Substitutions in a nanobody designed against a PqqD family protein

The target is a PqqD family protein from Thermoprotei, or possibly one domain of it: MLGFEEIKSKKPLKQGIELGVEGENYIVSLDEERTYALSLSAYYVWQMCEGTKNVEELIHQISEELKASPEATLSEEELREPVTLILNQLAEVGLIKFVD

The starting binder is a 120-residue nanobody (VHH): DVQLVESGGGLVQAGGSLRLSCAASGFIVSDYDMYWGRQAPGKGREWVSDISPIKGDTYYASSVKGRFTISRDNAKNTLYLQMNNLKPEDTALYYCVKKTSYEYISRFVWGQGTQVTVSS

Predicted starting complex, target first:
């Protein structure tokens, strides 16, 4: 597992296709044999991975969007660890790749 | 290179029995949540049974409880579903499924399925 400093300049690019929602989970597939249930947090991050922003820029964007929500409790710096963990999990299962 | 290959399906008369097998490769069956699911014609996928990793606690859908038994053979790395007292409504394509849970993501790997047809 890589830390924020190790991936902050990398640009994640999402893989897979959205299939829909089941309960509180978002369903994504790579193919007929590989499907994934993503939490809201993982899905939110995955959707933003367009290969054009690096991890530091993505976390900044998330921070700015959360400021519009009364439920937001995490600062930009506090978002680094959970977002990095999500990105590592997405990469491990093949739902993102880093494109420099 | 996870592979799940189901077998043991076929045509059987109501009240009969079948044993389904799922030969697994690329992982150790006892280390993961393993499931049997099914899909009847014109219907969505339905959970049938699962067996927990390590301890091997078993769980069943109410529609099959008392008739179906999930088990595994670690030496053969194989998951089984013993189906007794089969009913026409059990007719479906039966799938073996491996589930891996991460903190934010669950990964599901599906087999191709084996057809079970129960005639009245």
């Amino acid at each position: 597992m890589l830390g924020f400093e190790e991936i902050k300049s990398k640009k994640p690019l999402k893989q897979g296709i959205e299939l829909g929602v089941e309960g509180e989970n978002y369903i994504v597939s790579l193919d007929e044999e590989r499907t994934y249930a993503l939490s809201l947090s993982a899905y939110y991050v995955w959707q933003m991975c367009e290969g054009t922003k690096n991890v530091e820029e993505l976390i900044h964007q998330i921070s700015e969007e959360l400021k519009a929500s009364p439920e937001a409790t995490l600062s930009e710096e506090e978002l680094r660890e959970p977002v990095t963990l999500i990105l590592n999990q997405l990469a491990e299962v093949g739902l993102i790749k880093f494109v420099d | 290179d996870v592979q799940l290959v189901e077998s043991g399906g076929g045509l059987v008369q109501a009240g009969g029995s079948l044993r389904l097998s799922c030969a697994a490769s690329g992982f150790i069956v006892s280390d993961y949540d393993m499931y049997w699911g099914r899909q009847a014609p014109g219907k969505g996928r339905e959970w049938v049974s699962d067996i927990s990793p390590i301890k091997g606690d078993t769980y069943y859908a109410s529609s099959v409880k008392g008739r179906f038994t999930i088990s595994r053979d670690n030496a053969k790395n194989t998951l089984y579903l013993q189906m007794n007292n089969l009913k026409p409504e059990d007719t479906a394509l039966y799938y073996c499924v491996k589930k891996t849970s991460y903190e934010y993501i669950s990964r599901f790997v599906w087999g191709q399925g084996t057809q079970v047809t129960v005639s009245s």

The site comprises a target strand, Arg34 to Leu38, its flanking loops, and a helical surface that includes Ser41, Leu85, Ile86, Gln89, Leu90, Glu92 and Val93. The binder's CDR3 and adjoining framework run along the strand, making backbone hydrogen bonds through Tyr104, Ser106, Phe108 and Trp110. Numbering is sequential in each chain and follows no antibody scheme. Every structure and binding outcome described here is predicted by computation, not measured. Each mutant is compared with the parent, the best design up to that point.

The first mutant combines Y102V and F108N in CDR3. In the parent, Tyr102 rests against target Gln89, Glu92 and Val93, while Phe108 lies against target Thr35 and pairs with its backbone. Predicted affinity falls sharply. The mutant has no reliable placement on the target, perhaps because aromatic surface is lost, although neither substitution can be blamed alone.

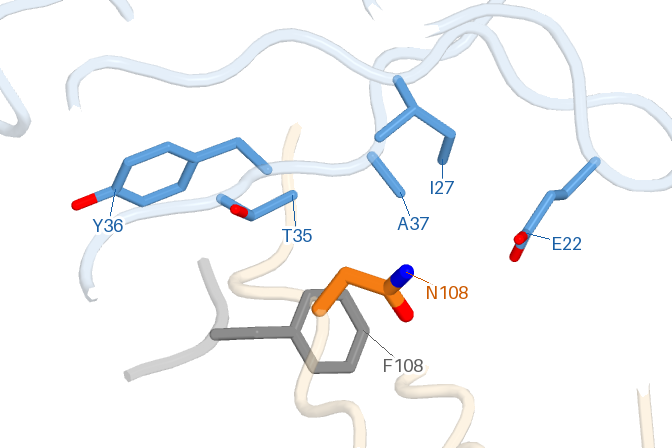
F108N near target Thr35, Tyr36 and Ala37, with the old side chain gray, the new one orange and target residues blue. Only one of the repeated predictions is pictured each time, with dashes for its possible hydrogen bonds; some don't hold up in repeat predictions, and the text doesn't count them.

V109R replaces a CDR3 valine that only grazes target Glu33. The mutant ranks far worse, and its binding geometry is uncertain. So slight a contact does not explain this, but added positive charge may be poorly tolerated where binder Arg107 already lies near target Arg34.

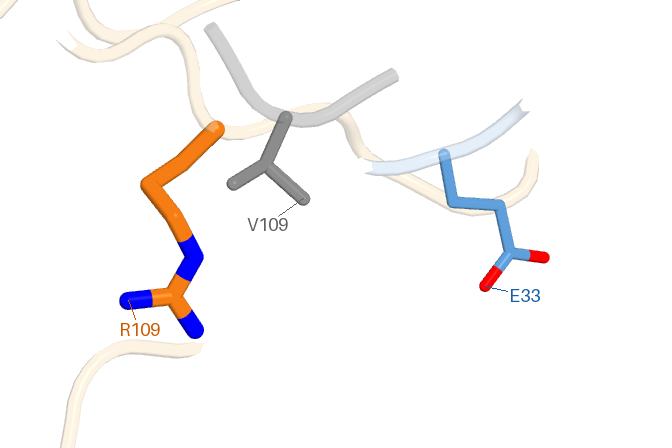
V109R beside target Glu33.

E103D and Y104V alter adjacent CDR3 residues. Glu103 merely brushes target Leu85 and Gln89, whereas Tyr104 nestles against target Ser41, Leu85 and Ile86 and hydrogen-bonds through its backbone to Ser39 and Gln89. The result is a large predicted loss, with no well-defined complex. Removal of the ring is the likelier cause, though it is not isolated here.

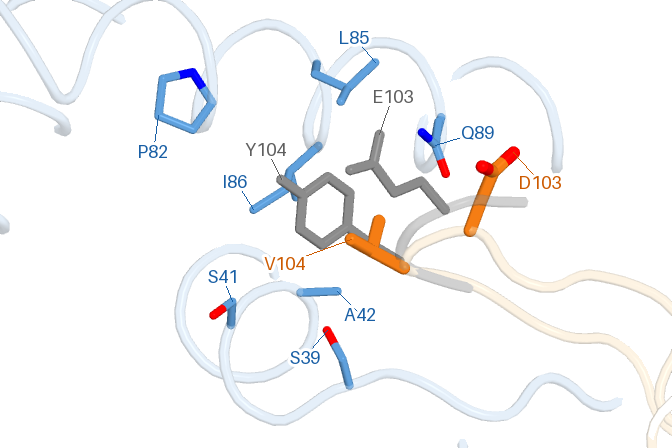
Y104V and E103D with target Ser39, Ser41, Leu85, Ile86 and Gln89.

Y104Q changes the same tyrosine and comes with I105D, at an isoleucine that contacts target Tyr36, Gln89 and Leu90. Together they are expected to hurt binding severely. No dependable arrangement emerges, plausibly because an amide and a carboxylate are costly to strip of water against a largely nonpolar surface.

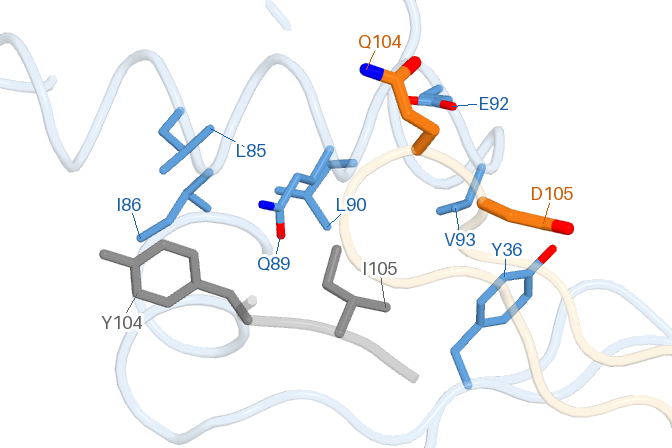
Y104Q and I105D, overlaid on the parent's pose, with target Tyr36, Leu85, Ile86, Gln89 and Leu90.

R107P removes the CDR3 arginine that leans on target Tyr36 and Val93, close to the like charge of target Arg34. Predicted affinity drops steeply, and the binder cannot be placed with confidence. Proline restricts the backbone and lacks an amide hydrogen, so it probably distorts the paired segment enough to outweigh any relief of repulsion.

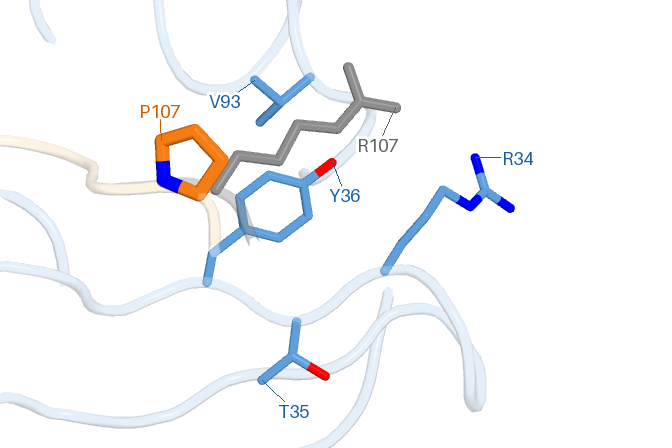
R107P with target Arg34, Tyr36 and Val93.

I105R exchanges only the isoleucine that meets target Tyr36, Gln89 and Leu90. This mutant ranks far below the parent and has no settled binding mode. Like the mutant containing I105D, it suggests that this hydrophobic patch accommodates charge poorly.

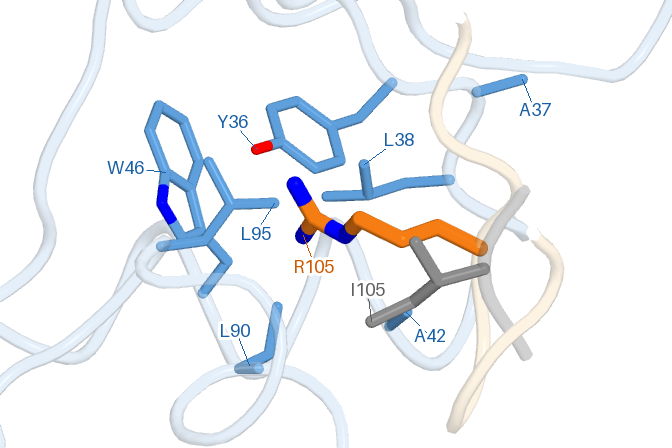
I105R, overlaid on the parent's pose, with target Tyr36, Leu38 and Leu90.

F108R puts arginine in place of the ring lying against target Thr35. A large predicted loss follows, and the complex is poorly defined. Arginine could in principle make the same backbone bond, so the phenyl ring itself appears to matter.

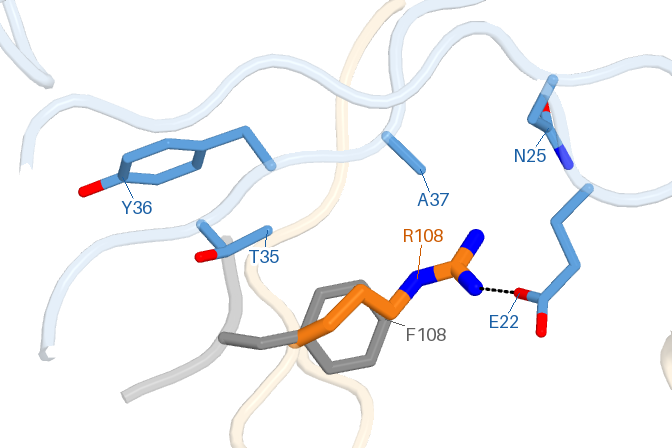
F108R near target Glu22, Asn25, Thr35 and Ala37.

V109H returns to the valine at the edge of target Glu33. Predicted affinity falls, though less than with arginine. The new contacts cannot be assigned reliably, but this parent may disfavor a larger, more polar residue here.

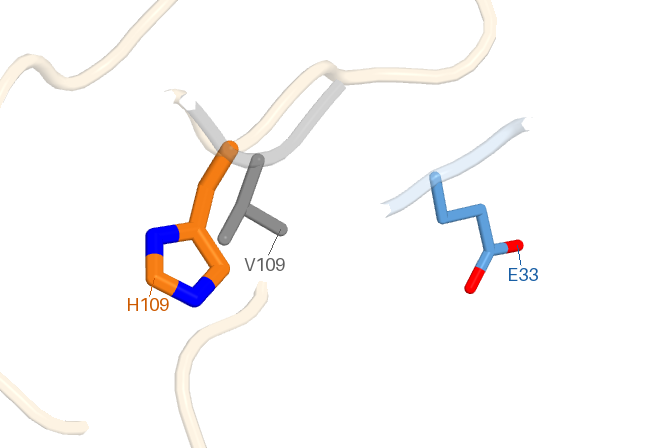
V109H beside target Glu33.

R107L substitutes leucine for the arginine that touches target Tyr36 and Val93 near Arg34. The mutant ranks better and becomes the parent. Leu107 sits against target Arg34 and Tyr36, and binder Ile105 now reaches target Val93. The likely benefit is removal of charge repulsion while nonpolar contact is kept, without the backbone restriction of proline.

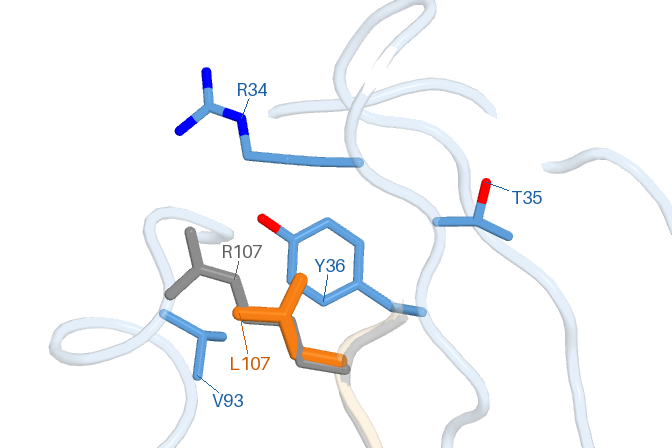
R107L with target Arg34, Tyr36 and Val93.

S106D alters the CDR3 serine whose backbone pairs with target Ala37. Predicted affinity rises, and the substitution is carried forward with R107L. Asp106 makes the same backbone bond, so the contacts do not explain the gain. A more favorable overall charge on the loop is one possibility.

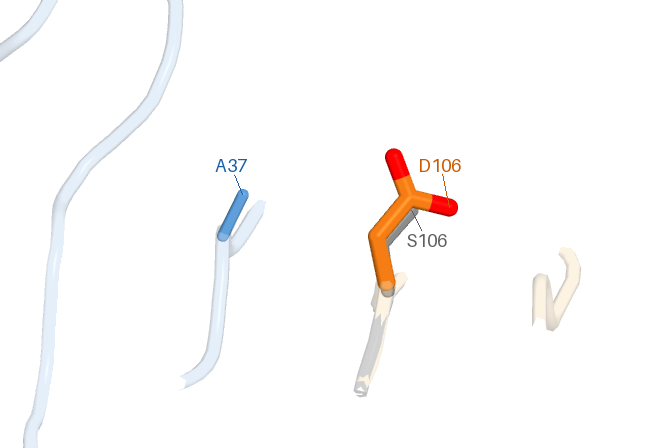
S106D beside target Ala37.

D106M replaces that aspartate, which meets target Ala37 only through the backbone. The change is expected to hurt, and Asp106 stays. Methionine retains the bond and adds contact with Ala37, but binder Ile105 loses touch with target Val93. The added contact apparently fails to offset that shift or the missing charge.

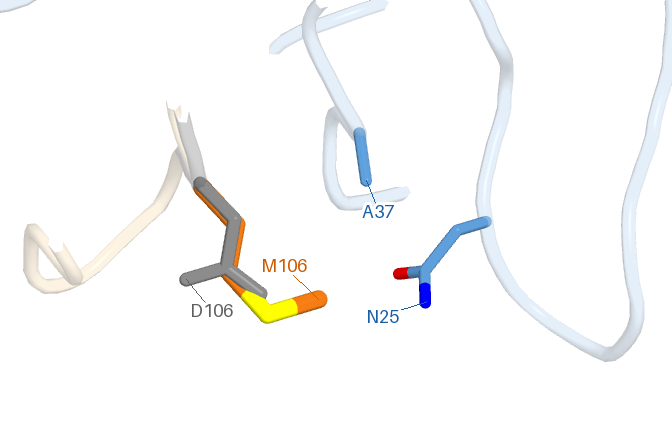
D106M with target Asn25 and Ala37.

D33E changes a CDR1 aspartate with no persistent target contact, and the accompanying L107E changes the leucine against target Arg34 and Tyr36. Predicted affinity is essentially unchanged, so the parent is retained. Glu107 touches and hydrogen-bonds to target Tyr36, while binder Ile105 no longer reaches target Val93. These effects may cancel, suggesting that position 107 need not be hydrophobic.

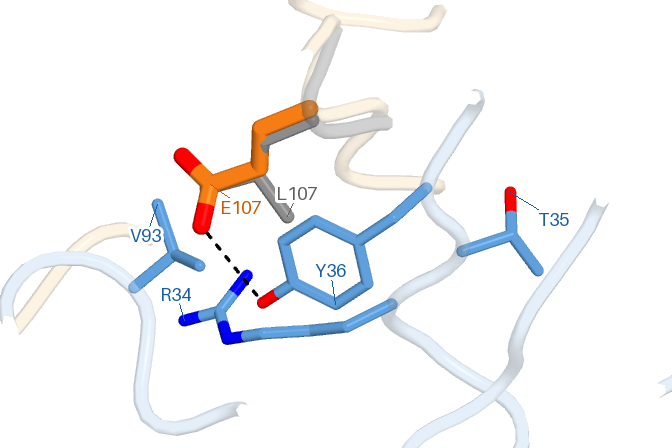
L107E with target Arg34, Tyr36 and Val93.

F108I swaps the phenylalanine at target Thr35 for another hydrophobic residue. The mutant ranks far worse and yields no trustworthy complex. Hydrophobicity alone thus seems insufficient, and the asparagine, arginine and isoleucine mutants are all consistent with a need for a flat aromatic ring.

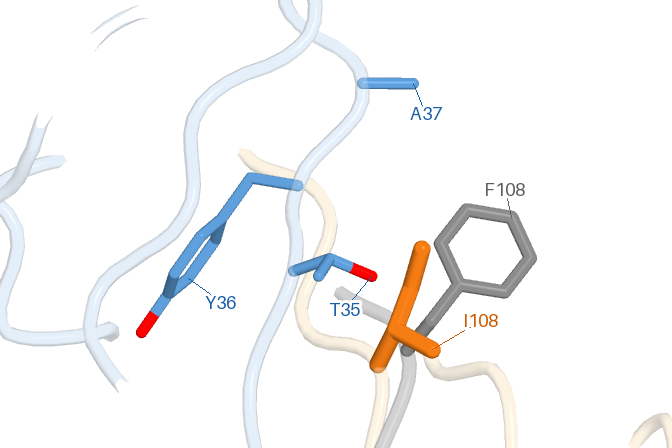
F108I, overlaid on the parent's pose, with target Thr35, Tyr36 and Ala37.

K55T affects a CDR2 lysine that makes no lasting contact with the target. There is no appreciable predicted gain or loss, and the parent stands. Threonine also stays clear of the interface, which probably explains the indifference.

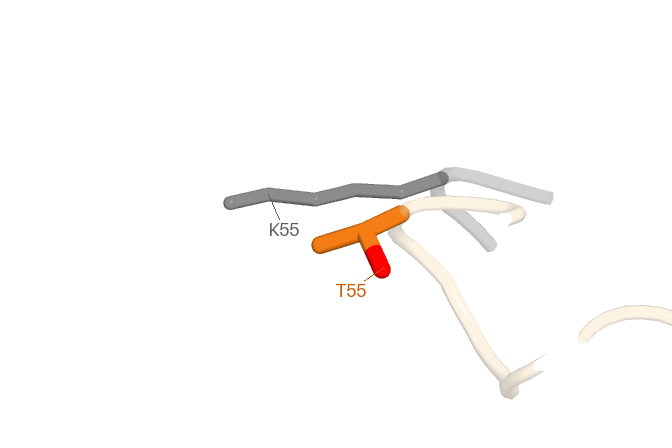
K55T, with no target residue close enough to be drawn.

Y104F removes the hydroxyl from the tyrosine set against target Ser41, Leu85 and Ile86. The mutant ranks about level with the parent, which keeps Tyr104. Phe104 preserves the backbone bonds to target Ser39 and Gln89 and the contacts with Leu85 and Ile86, and rests on Gln89 instead of Ser41. The ring therefore seems to matter more than its hydroxyl.

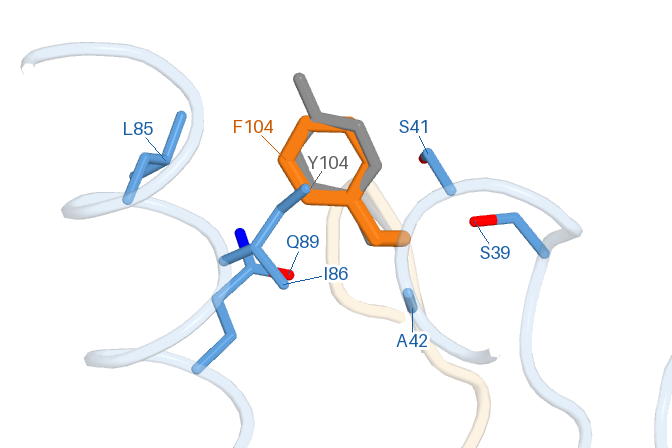
Y104F with target Ser39, Ser41, Leu85, Ile86 and Gln89.

P53A and V109R are made together. Pro53 in CDR2 has no stable target contact, and Val109 now lightly touches target Glu33 and Arg34. The pair gives a predicted gain, and both substitutions are kept. Ala53 remains off the interface, while Arg109 lies against target Arg34. Since V109R alone ranks far worse in the starting design, its effect appears to depend on context. With Arg107 gone and Asp106 present, the loop may accept a positive charge more readily, but a contribution from P53A cannot be excluded.

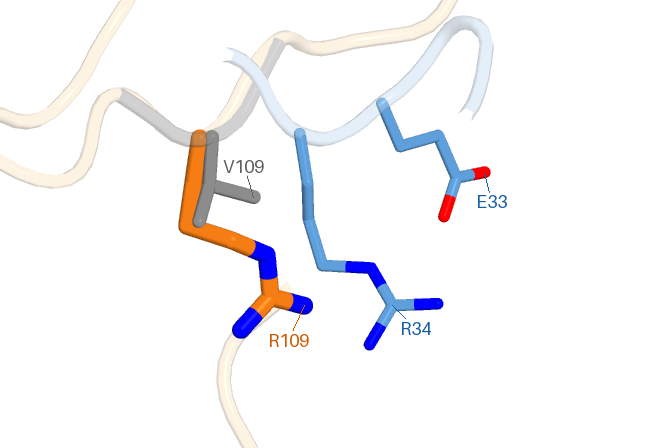
V109R with target Glu33 and Arg34.

Y104T and D106K replace the ring against target Ser41, Leu85 and Ile86 and the aspartate paired with target Ala37. Predicted affinity falls by a wide margin, leaving no credible bound arrangement, and neither substitution is kept. Both ring loss and charge reversal are plausible causes, and this mutant cannot separate them.

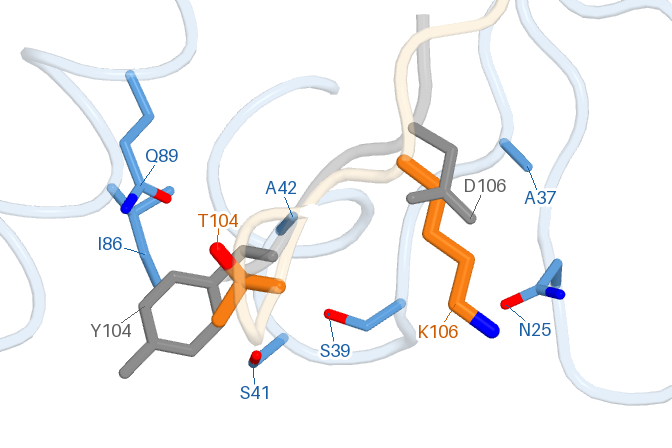
Y104T and D106K with target Ala37, Ser39, Ser41, Ile86 and Gln89.

The best design overall carries P53A, S106D, R107L and V109R: DVQLVESGGGLVQAGGSLRLSCAASGFIVSDYDMYWGRQAPGKGREWVSDISAIKGDTYYASSVKGRFTISRDNAKNTLYLQMNNLKPEDTALYYCVKKTSYEYIDLFRWGQGTQVTVSS

It ranks far better than the starting design, and its interface is predicted with confidence.

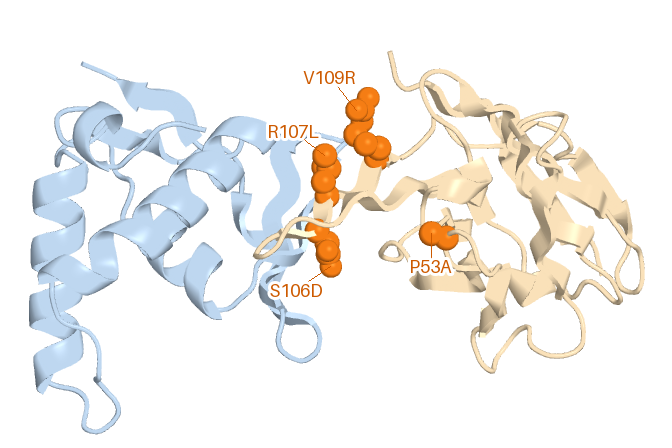
The whole final complex, with the target pale blue, the binder pale orange and side chains that differ from the start as orange spheres.

Against this target, the predictions favor an extended CDR3 segment in which binder positions 104, 106 and 108, followed by framework Trp110, pair with the backbone of target Ser39, Ala37, Thr35 and Glu33. The preferred side chains are tyrosine or phenylalanine at 104 against target Leu85 and Ile86, nonpolar isoleucine at 105 among target Tyr36, Leu38, Leu90 and Val93, and phenylalanine at 108 over target Thr35. Binder Tyr102 covers target Glu92 and Val93, though its separate contribution is untested.

The predictions also favor aspartate at 106 and leucine at 107, where glutamate appears tolerable too. Arginine at 109 is favored only in company with the other retained substitutions. The changes to avoid are loss of the ring at 104 or 108, a charge at 105, proline at 107, and arginine at 107 facing target Arg34, especially with another arginine at 109.